The target is a DnaA N-terminal domain-containing protein from an unclassified member of the Acidobacteriota, and the sequence may cover just one domain of it.

Target sequence: MPAAPLYAILNSEAGGAEPSNRAMTIWDQVLDALRPKMPAEDFRRWFGATAHASDSGDQITVWVPTESIRRHIVLHYGDAIDRALAALGRQNTLVRLIVGGGDEDDEEE

Starting binder, a 74-residue minibinder: SGEEEEEEREDREFLEMLREAIKQLKKRIERLERRPDSPANRRELEFFRRQYEKLKRFYRREAERIRRKRRRSQ

Structure prediction before any mutation:
Amino acid sequence: MPAAPLYAILNSEAGGAEPSNRAMTIWDQVLDALRPKMPAEDFRRWFGATAHASDSGDQITVWVPTESIRRHIVLHYGDAIDRALAALGRQNTLVRLIVGGGDEDDEEE
Amino acid sequence: SGEEEEEEREDREFLEMLREAIKQLKKRIERLERRPDSPANRRELEFFRRQYEKLKRFYRREAERIRRKRRRSQ
């Protein structure tokens, strides 16, 4: 199956536009649940540059700046994220991490 | 000692990783700016420009924090 392009991901959320500043995204809620469970330096380093991209209900898409950060989060915090989602009543929601501007044509390079 | 030297290396590598990410975002934004204007292209640009500015601020904060940490350990 072809990967969804970023513009489709950004437009899949209800309302189409970015969420308002007053409403917390689901990713913000996950981050709040994670923050007290690790040293502050670790939280800043690995999650501080992440960004909510969309939430379709079945899947949350989160942008991260680099493949190294994506890999680190998956390897070391995958279980913690799953537990945070379960605590938020979202235990059946998949989290997808997408990387930087890396979906340009340089994957073939 | 060895633990301090390893931490300094890890900090340096982390900052270097962020600098590379900022460069890649800038390249992506420049590519998108050269494409024909469209609603999809404009939305992508808005998103990446926002992440680019946030990442630059994040880099500056982390670099300053690391610099202050090294001065205190002397």

The site on the target runs from helical Arg44, Arg45, Trp46 and Ile69, across strand residues Ala53 and Trp63, to loops carrying Pro65, Thr66 and Gly100 to Gly102. The binder lays two helices against it. All structures and binding effects here are model predictions, and experiments could show something different.

Every substitution is in the binder, and each mutant is compared with the parent, the best design so far.

Problem: What do Leu25 to Ile and Arg28 to Gln in helix 1, with Glu44 to Asp in helix 2, do?

Solution: Computed binding goes down. Ile25 still rests on target Trp63, but Gln28 keeps only target Gly101, giving up Glu104, and Asp44 leaves target Leu6. Binder Arg43 also loses its hydrogen bond to target Asn11. Shorter reach may be the cost, though the three effects cannot be separated.

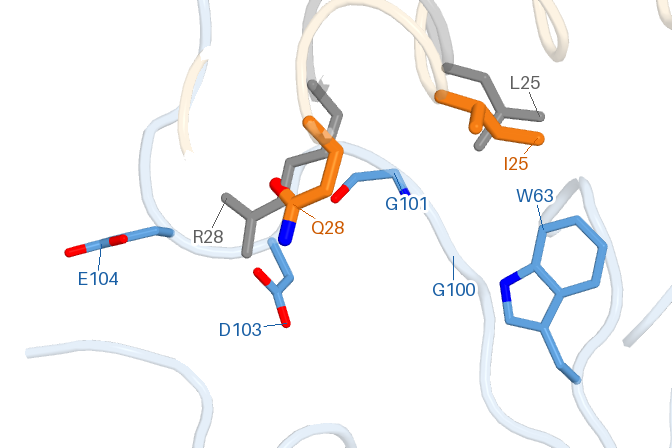
Arg28 to Gln and Leu25 to Ile near target Trp63, Gly101 and Glu104, with old side chains gray, new ones orange and target residues blue. In every panel, a dashed line is a polar contact in that particular model; the description keeps to bonds found in a majority of the models.

Problem: How does the binder take Glu10 to Lys in helix 1 and Glu62 to Ala in helix 2?

Solution: The pair is predicted to weaken binding sharply, leaving no reliable docking position. In the parent, Glu62 forms a salt bridge with target Arg44, and Glu10 grazes target Arg45. Removing two acids and adding a positive charge beside these arginines plausibly explains the result.

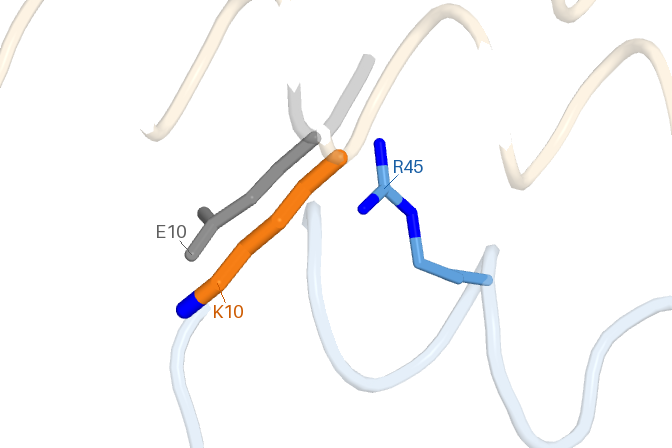
Glu10 to Lys beside target Arg45.

Problem: What about Arg19 to Ala in helix 1, with Glu44 to Lys and Arg50 to Lys in helix 2?

Solution: Computed binding hardly moves, and the parent stays. Positions 19 and 50 have no lasting target contact before or after. Lys44 lets go of target Leu6, and the binder shifts, losing other contacts with target Leu6, Tyr7 and Asn11. That edge of the site seems dispensable.

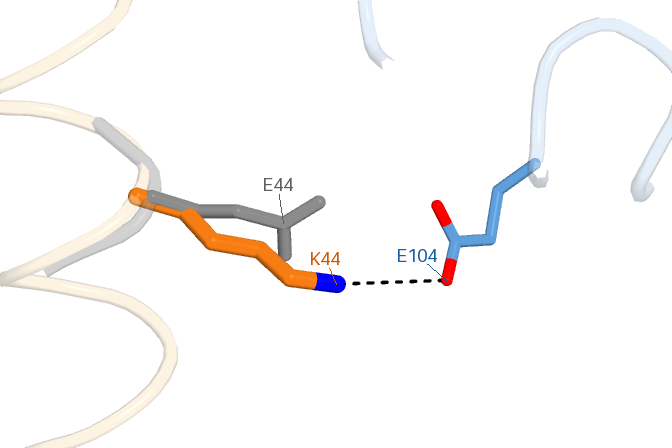
Glu44 to Lys with target Glu104, the old binder overlaid on the new pose.

Problem: What follows from Arg61 to Gln and Arg65 to Ile, both in helix 2?

Solution: The modelled interface improves, and this mutant becomes the parent. Arg65 lay against target Arg44, pressing two positive charges together; Ile65 keeps the packing without the repulsion. Binder Phe14 gains target Trp46 and Ile69, Phe58 gains target Arg45, and binder Glu7 and Asp11 no longer crowd target Glu41. Charge relief at position 65 is a likely cause, but Gln61, despite making no steady contact, may contribute.

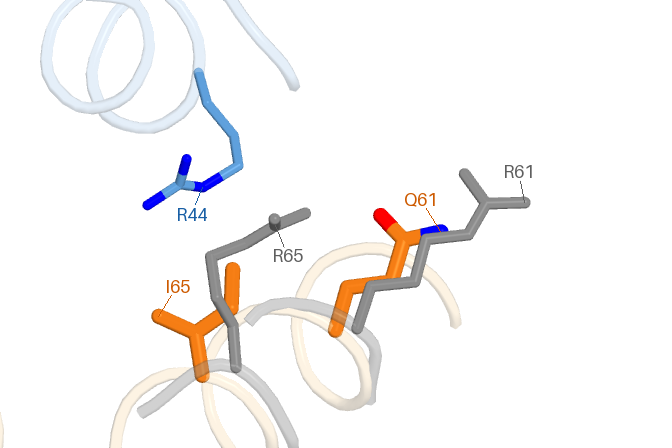
Arg65 to Ile and Arg61 to Gln, with target Arg44.

Problem: What is the effect of Phe14 to Gln and Arg31 to Tyr in helix 1, plus Gln51 to Met in helix 2?

Solution: They are expected to make little difference and are not kept. Gln14 gives up packing on target Trp46 and Ile69 but hydrogen-bonds to Arg45. Tyr31 forfeits a salt bridge with target Asp106, while Met51 adds target Ala51 to its contact with Trp63. Gains and losses may simply cancel.

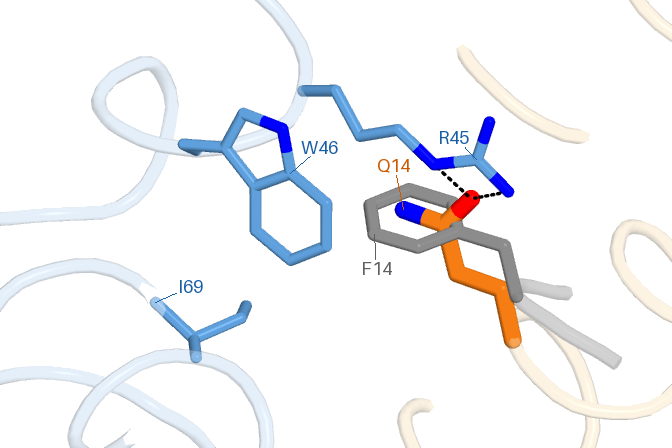
Phe14 to Gln among target Arg45, Trp46 and Ile69.

Problem: How do Leu25 to Ile in helix 1, with Phe47 to Met and Leu55 to Tyr in helix 2, fare?

Solution: They are predicted to destabilize the complex severely, and no dependable pose emerges. In the parent, Phe47 covers target Leu6, Leu10, Ala53 and Trp63, Leu25 meets Trp63, and Leu55 sits on Pro65. The first mutant still docked with Ile25, so suspicion falls more on the lost ring at 47 or the added bulk at 55.

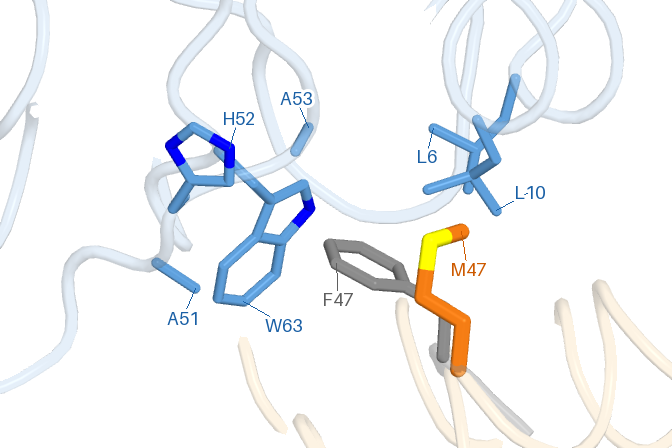
Phe47 to Met near target Leu10, Ala53 and Trp63, overlaid on the parent's pose.

Problem: What happens with Phe14 to Lys in helix 1, and Phe48 to Tyr and Leu55 to Arg in helix 2?

Solution: Computed binding drops steeply, and the binder cannot be placed with confidence. Lys14 would bring positive charge to target Arg45, and Arg55 would put a charge where leucine covered target Pro65. Either looks costlier than adding a hydroxyl to Phe48, which lay on target Leu6 and Gly101.

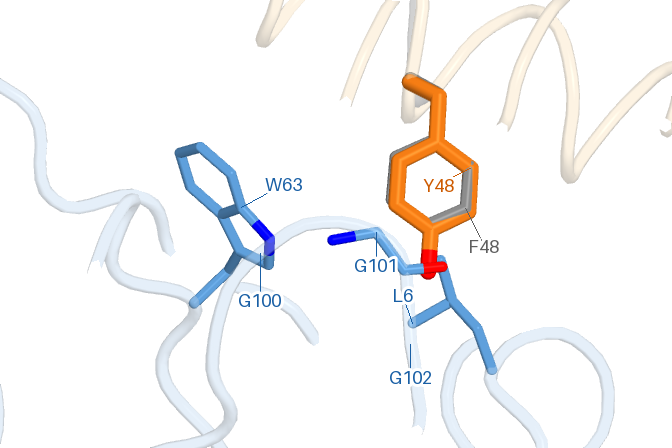
Phe48 to Tyr near target Leu6, Trp63 and Gly101, overlaid on the parent's pose.

Problem: What comes of Ala21 to Tyr in helix 1, with Phe48 to Trp and Leu55 to Trp in helix 2?

Solution: The modelled interface deteriorates badly, with no convincing pose. Ala21 and Leu55 both touch target Pro65 in the parent, and large rings at both positions probably overcrowd it. Trp48 adds further bulk where phenylalanine met target Leu6 and Gly101.

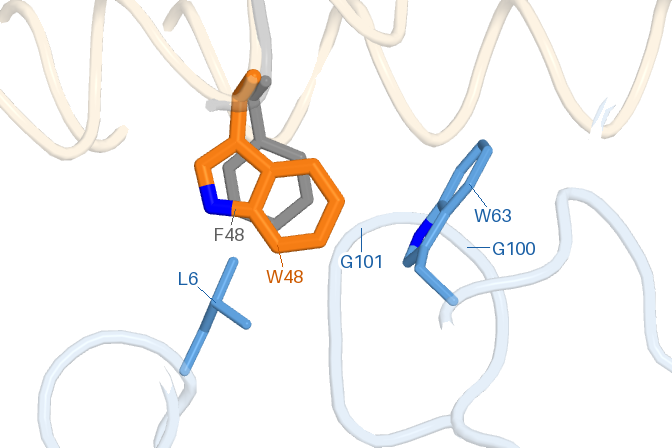
Phe48 to Trp near target Leu6, Trp63 and Gly101, overlaid on the parent's pose.

Problem: Where do Phe14 to Arg and Met17 to Glu in helix 1, plus Phe47 to Leu in helix 2, lead?

Solution: This set is expected to hurt a great deal. Arg14 trades hydrophobic packing for a like charge beside target Arg45, and binder Asp11 loses its salt bridge to that arginine. Glu17 hydrogen-bonds to target Ser68 but leaves Ile69, while Leu47 only brushes target His52 as the binder shifts. The new hydrogen bonds apparently cannot repay these losses.

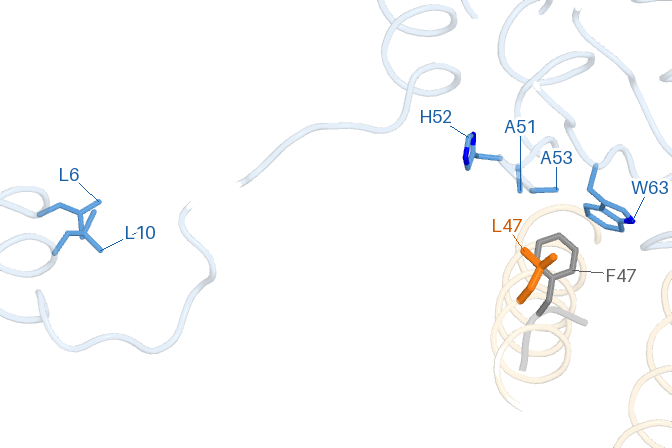
Phe47 to Leu near target His52, Ala53 and Trp63.

Problem: What do Asp11 to Ala and Phe14 to His in helix 1 do alongside Phe47 to Tyr in helix 2?

Solution: Computed binding falls a long way, with no trustworthy pose. Ala11 cannot form the salt bridge with target Arg45, His14 is more polar than the ring that met target Trp46 and Ile69, and Tyr47 brings a hydroxyl to a hydrophobic patch. Any of them could be responsible.

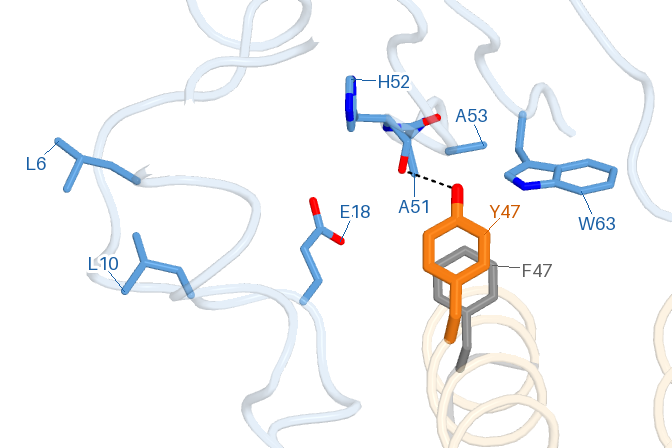
Phe47 to Tyr near target Leu10, Ala53 and Trp63.

Problem: How does helix 2 respond to Ala40 to Glu and Glu44 to Pro?

Solution: Predicted binding stays about level, so the parent is retained. Position 40, once only grazing the target, makes a backbone hydrogen bond to its Asn11, and Pro44 packs against target Tyr7 and Leu10 instead of Leu6. Proline often disrupts helices but may be tolerated this near the start of one. Again, contacts at this edge seem to count for little.

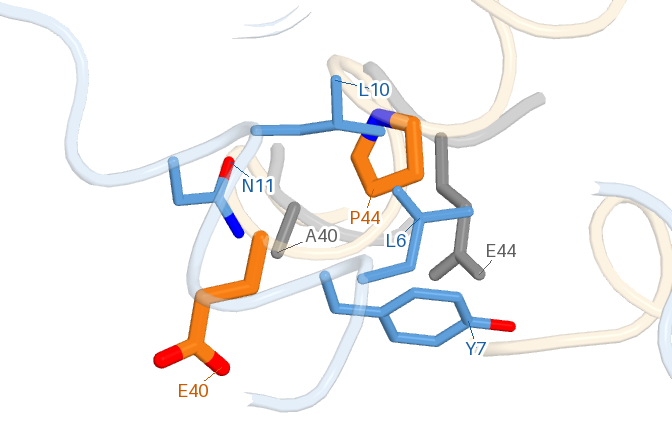
Glu44 to Pro and Ala40 to Glu beside target Leu6, Tyr7, Leu10 and Asn11.

Problem: What results from Leu25 to Lys in helix 1 and Leu55 to Val in helix 2?

Solution: The two are predicted to weaken binding greatly, and the docking becomes uncertain. Lys25 would put a charge where leucine met target Trp63. Val55 is still hydrophobic, but it is shorter, less suited to a helix, and may fall short of target Pro65.

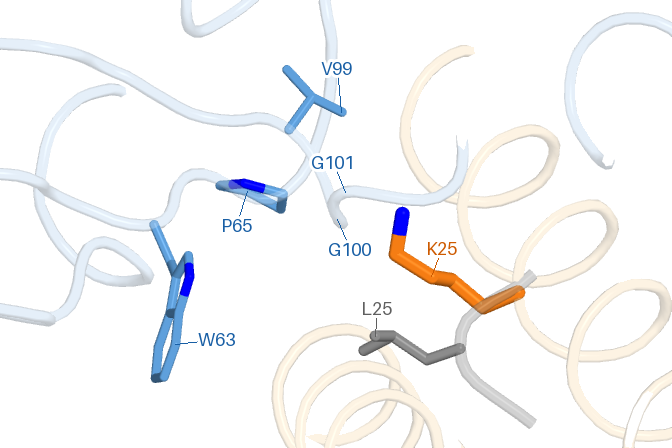
Leu25 to Lys near target Trp63 and Pro65.

Problem: What about Arg28 to Tyr in helix 1, with Phe48 to Tyr and Lys54 to Asn in helix 2?

Solution: Together they are predicted to stabilize the complex, making this the new parent. Tyr28 gives up arginine's hydrogen bond to the backbone of target Gly101 but lies across both Gly101 and Gly102. Tyr48 keeps Gly101 and releases target Leu6, while Asn54 drops a faint touch on target Ala51. Glycines leave their backbone exposed, which may suit flat rings, though no substitution can claim the gain alone. Tyr48's earlier setback probably came from its companions.

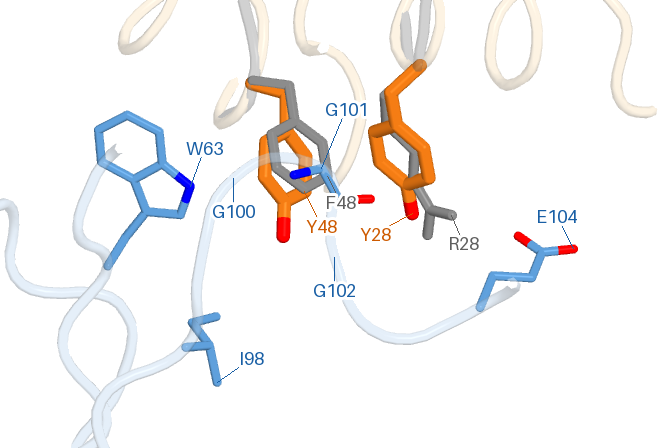
Phe48 to Tyr and Arg28 to Tyr by target Trp63, Gly101 and Gly102, the old binder overlaid on the new pose.

Problem: How do Asp11 to Glu and Leu25 to His in helix 1, plus Arg57 to Met in helix 2, turn out?

Solution: Computed binding goes down sharply. Glu11 keeps the charge but loses the salt bridge to target Arg45, and Tyr28 slips off target Gly102. Yet His25 gains contacts, including hydrogen bonds to target Trp63 and the Gly100 backbone, and position 57 stays clear of the target. The contacts do not readily explain so large a drop, though burying a polar histidine may be costly.

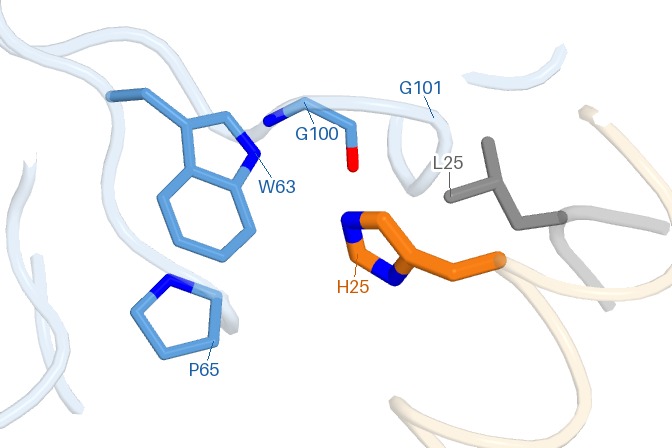
Leu25 to His among target Trp63, Pro65 and Gly100.

Problem: What is the effect of Met17 to Asn in helix 1, with Phe47 to Ile and Phe58 to Thr in helix 2?

Solution: The modelled interface deteriorates markedly, and the binder shifts. Asn17 leaves target Ile69, and Ile47 loses target Ala53 and Trp63. Thr58 hydrogen-bonds to the backbone of target Gly48 but abandons Arg44 and Arg45. Shrinking three hydrophobic side chains at once probably strips away too much packing.

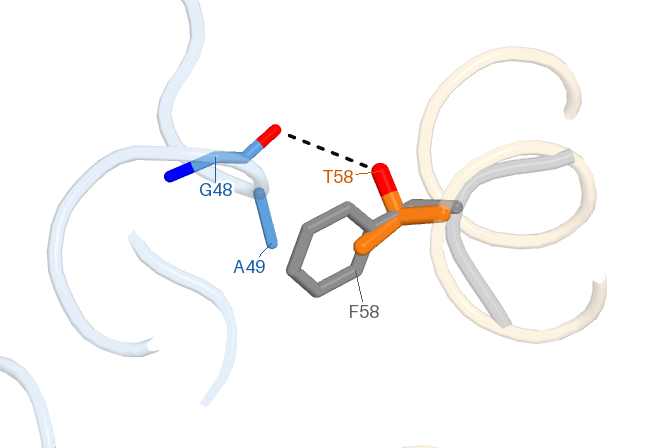
Phe58 to Thr by target Gly48 and Ala49, the old binder overlaid on the new pose.

Problem: What do Met17 to Arg and Ala21 to Gly do in helix 1?

Solution: They are expected neither to help nor to hurt much, and the parent stands. Methionine's packing on target Thr66 and Ile69 gives way to light contact with Thr66 and Ser68, and Gly21 only skims target Pro65. The original contacts at these positions appear not to be essential.

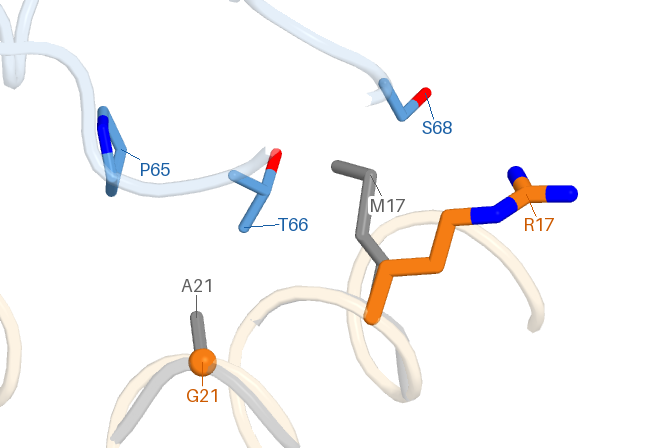
Met17 to Arg and Ala21 to Gly near target Pro65, Thr66 and Ser68, the old binder overlaid on the new pose.

Problem: What happens with Met17 to Trp in helix 1 and Leu55 to Arg in helix 2?

Solution: Computed binding plunges, and no credible pose remains. Trp17 may crowd target Thr66 and Ile69, but position 17 has just accepted a long arginine. Losing leucine's hydrophobic fit on target Pro65 is the stronger suspect, since no mutant altering Leu55 docks reliably.

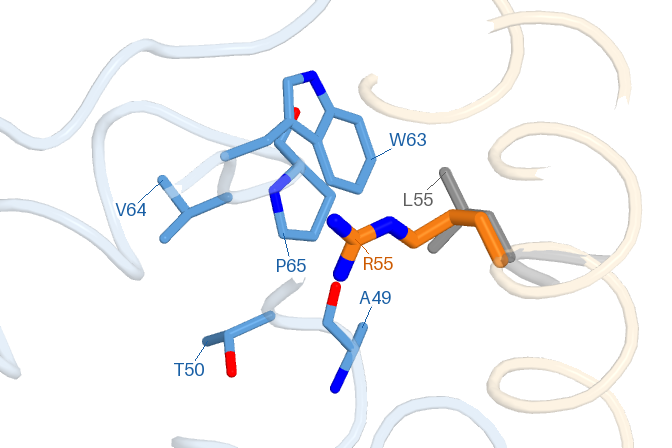
Leu55 to Arg near target Ala49, Trp63 and Pro65, overlaid on the parent's pose.

The best design carries Arg28 to Tyr, Phe48 to Tyr, Lys54 to Asn, Arg61 to Gln and Arg65 to Ile. It is predicted to bind better than the starting binder, with a confidently modelled interface.

Final sequence: SGEEEEEEREDREFLEMLREAIKQLKKYIERLERRPDSPANRRELEFYRRQYENLKRFYRQEAEIIRRKRRRSQ

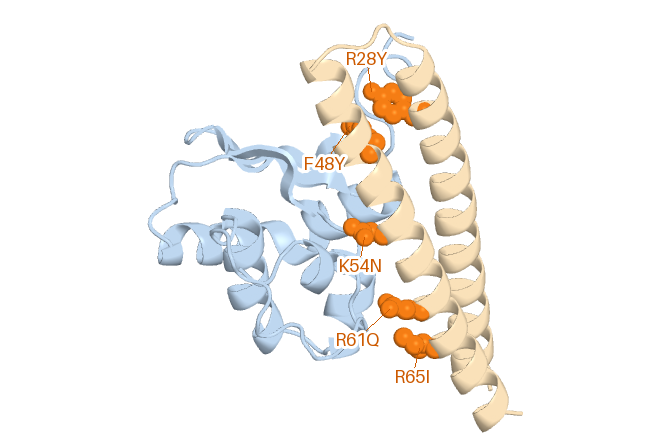
The final complex, with the target pale blue, the binder pale orange and side chains that differ from the start as orange spheres.

The predictions favor a well-fitted hydrophobic center: binder Phe47 on target Ala53 and Trp63, Leu25 on Trp63, and Leu55 on Pro65, with a small residue at 21. Every mutant replacing Phe47 or Leu55 fares much worse, although always with other substitutions present. Over the target's Gly101 and Gly102, the favored design uses tyrosines at 28 and 48.

Around target Arg44 and Arg45, the predictions favor salt bridges from binder Asp11 and Glu62, with uncharged packing from Phe14, Phe58 and Ile65. Binder positions 17, 40 and 44 allow more freedom. They argue against positive charge facing those arginines, bulky or charged side chains on target Pro65, and trading central hydrophobic packing for hydrogen bonds.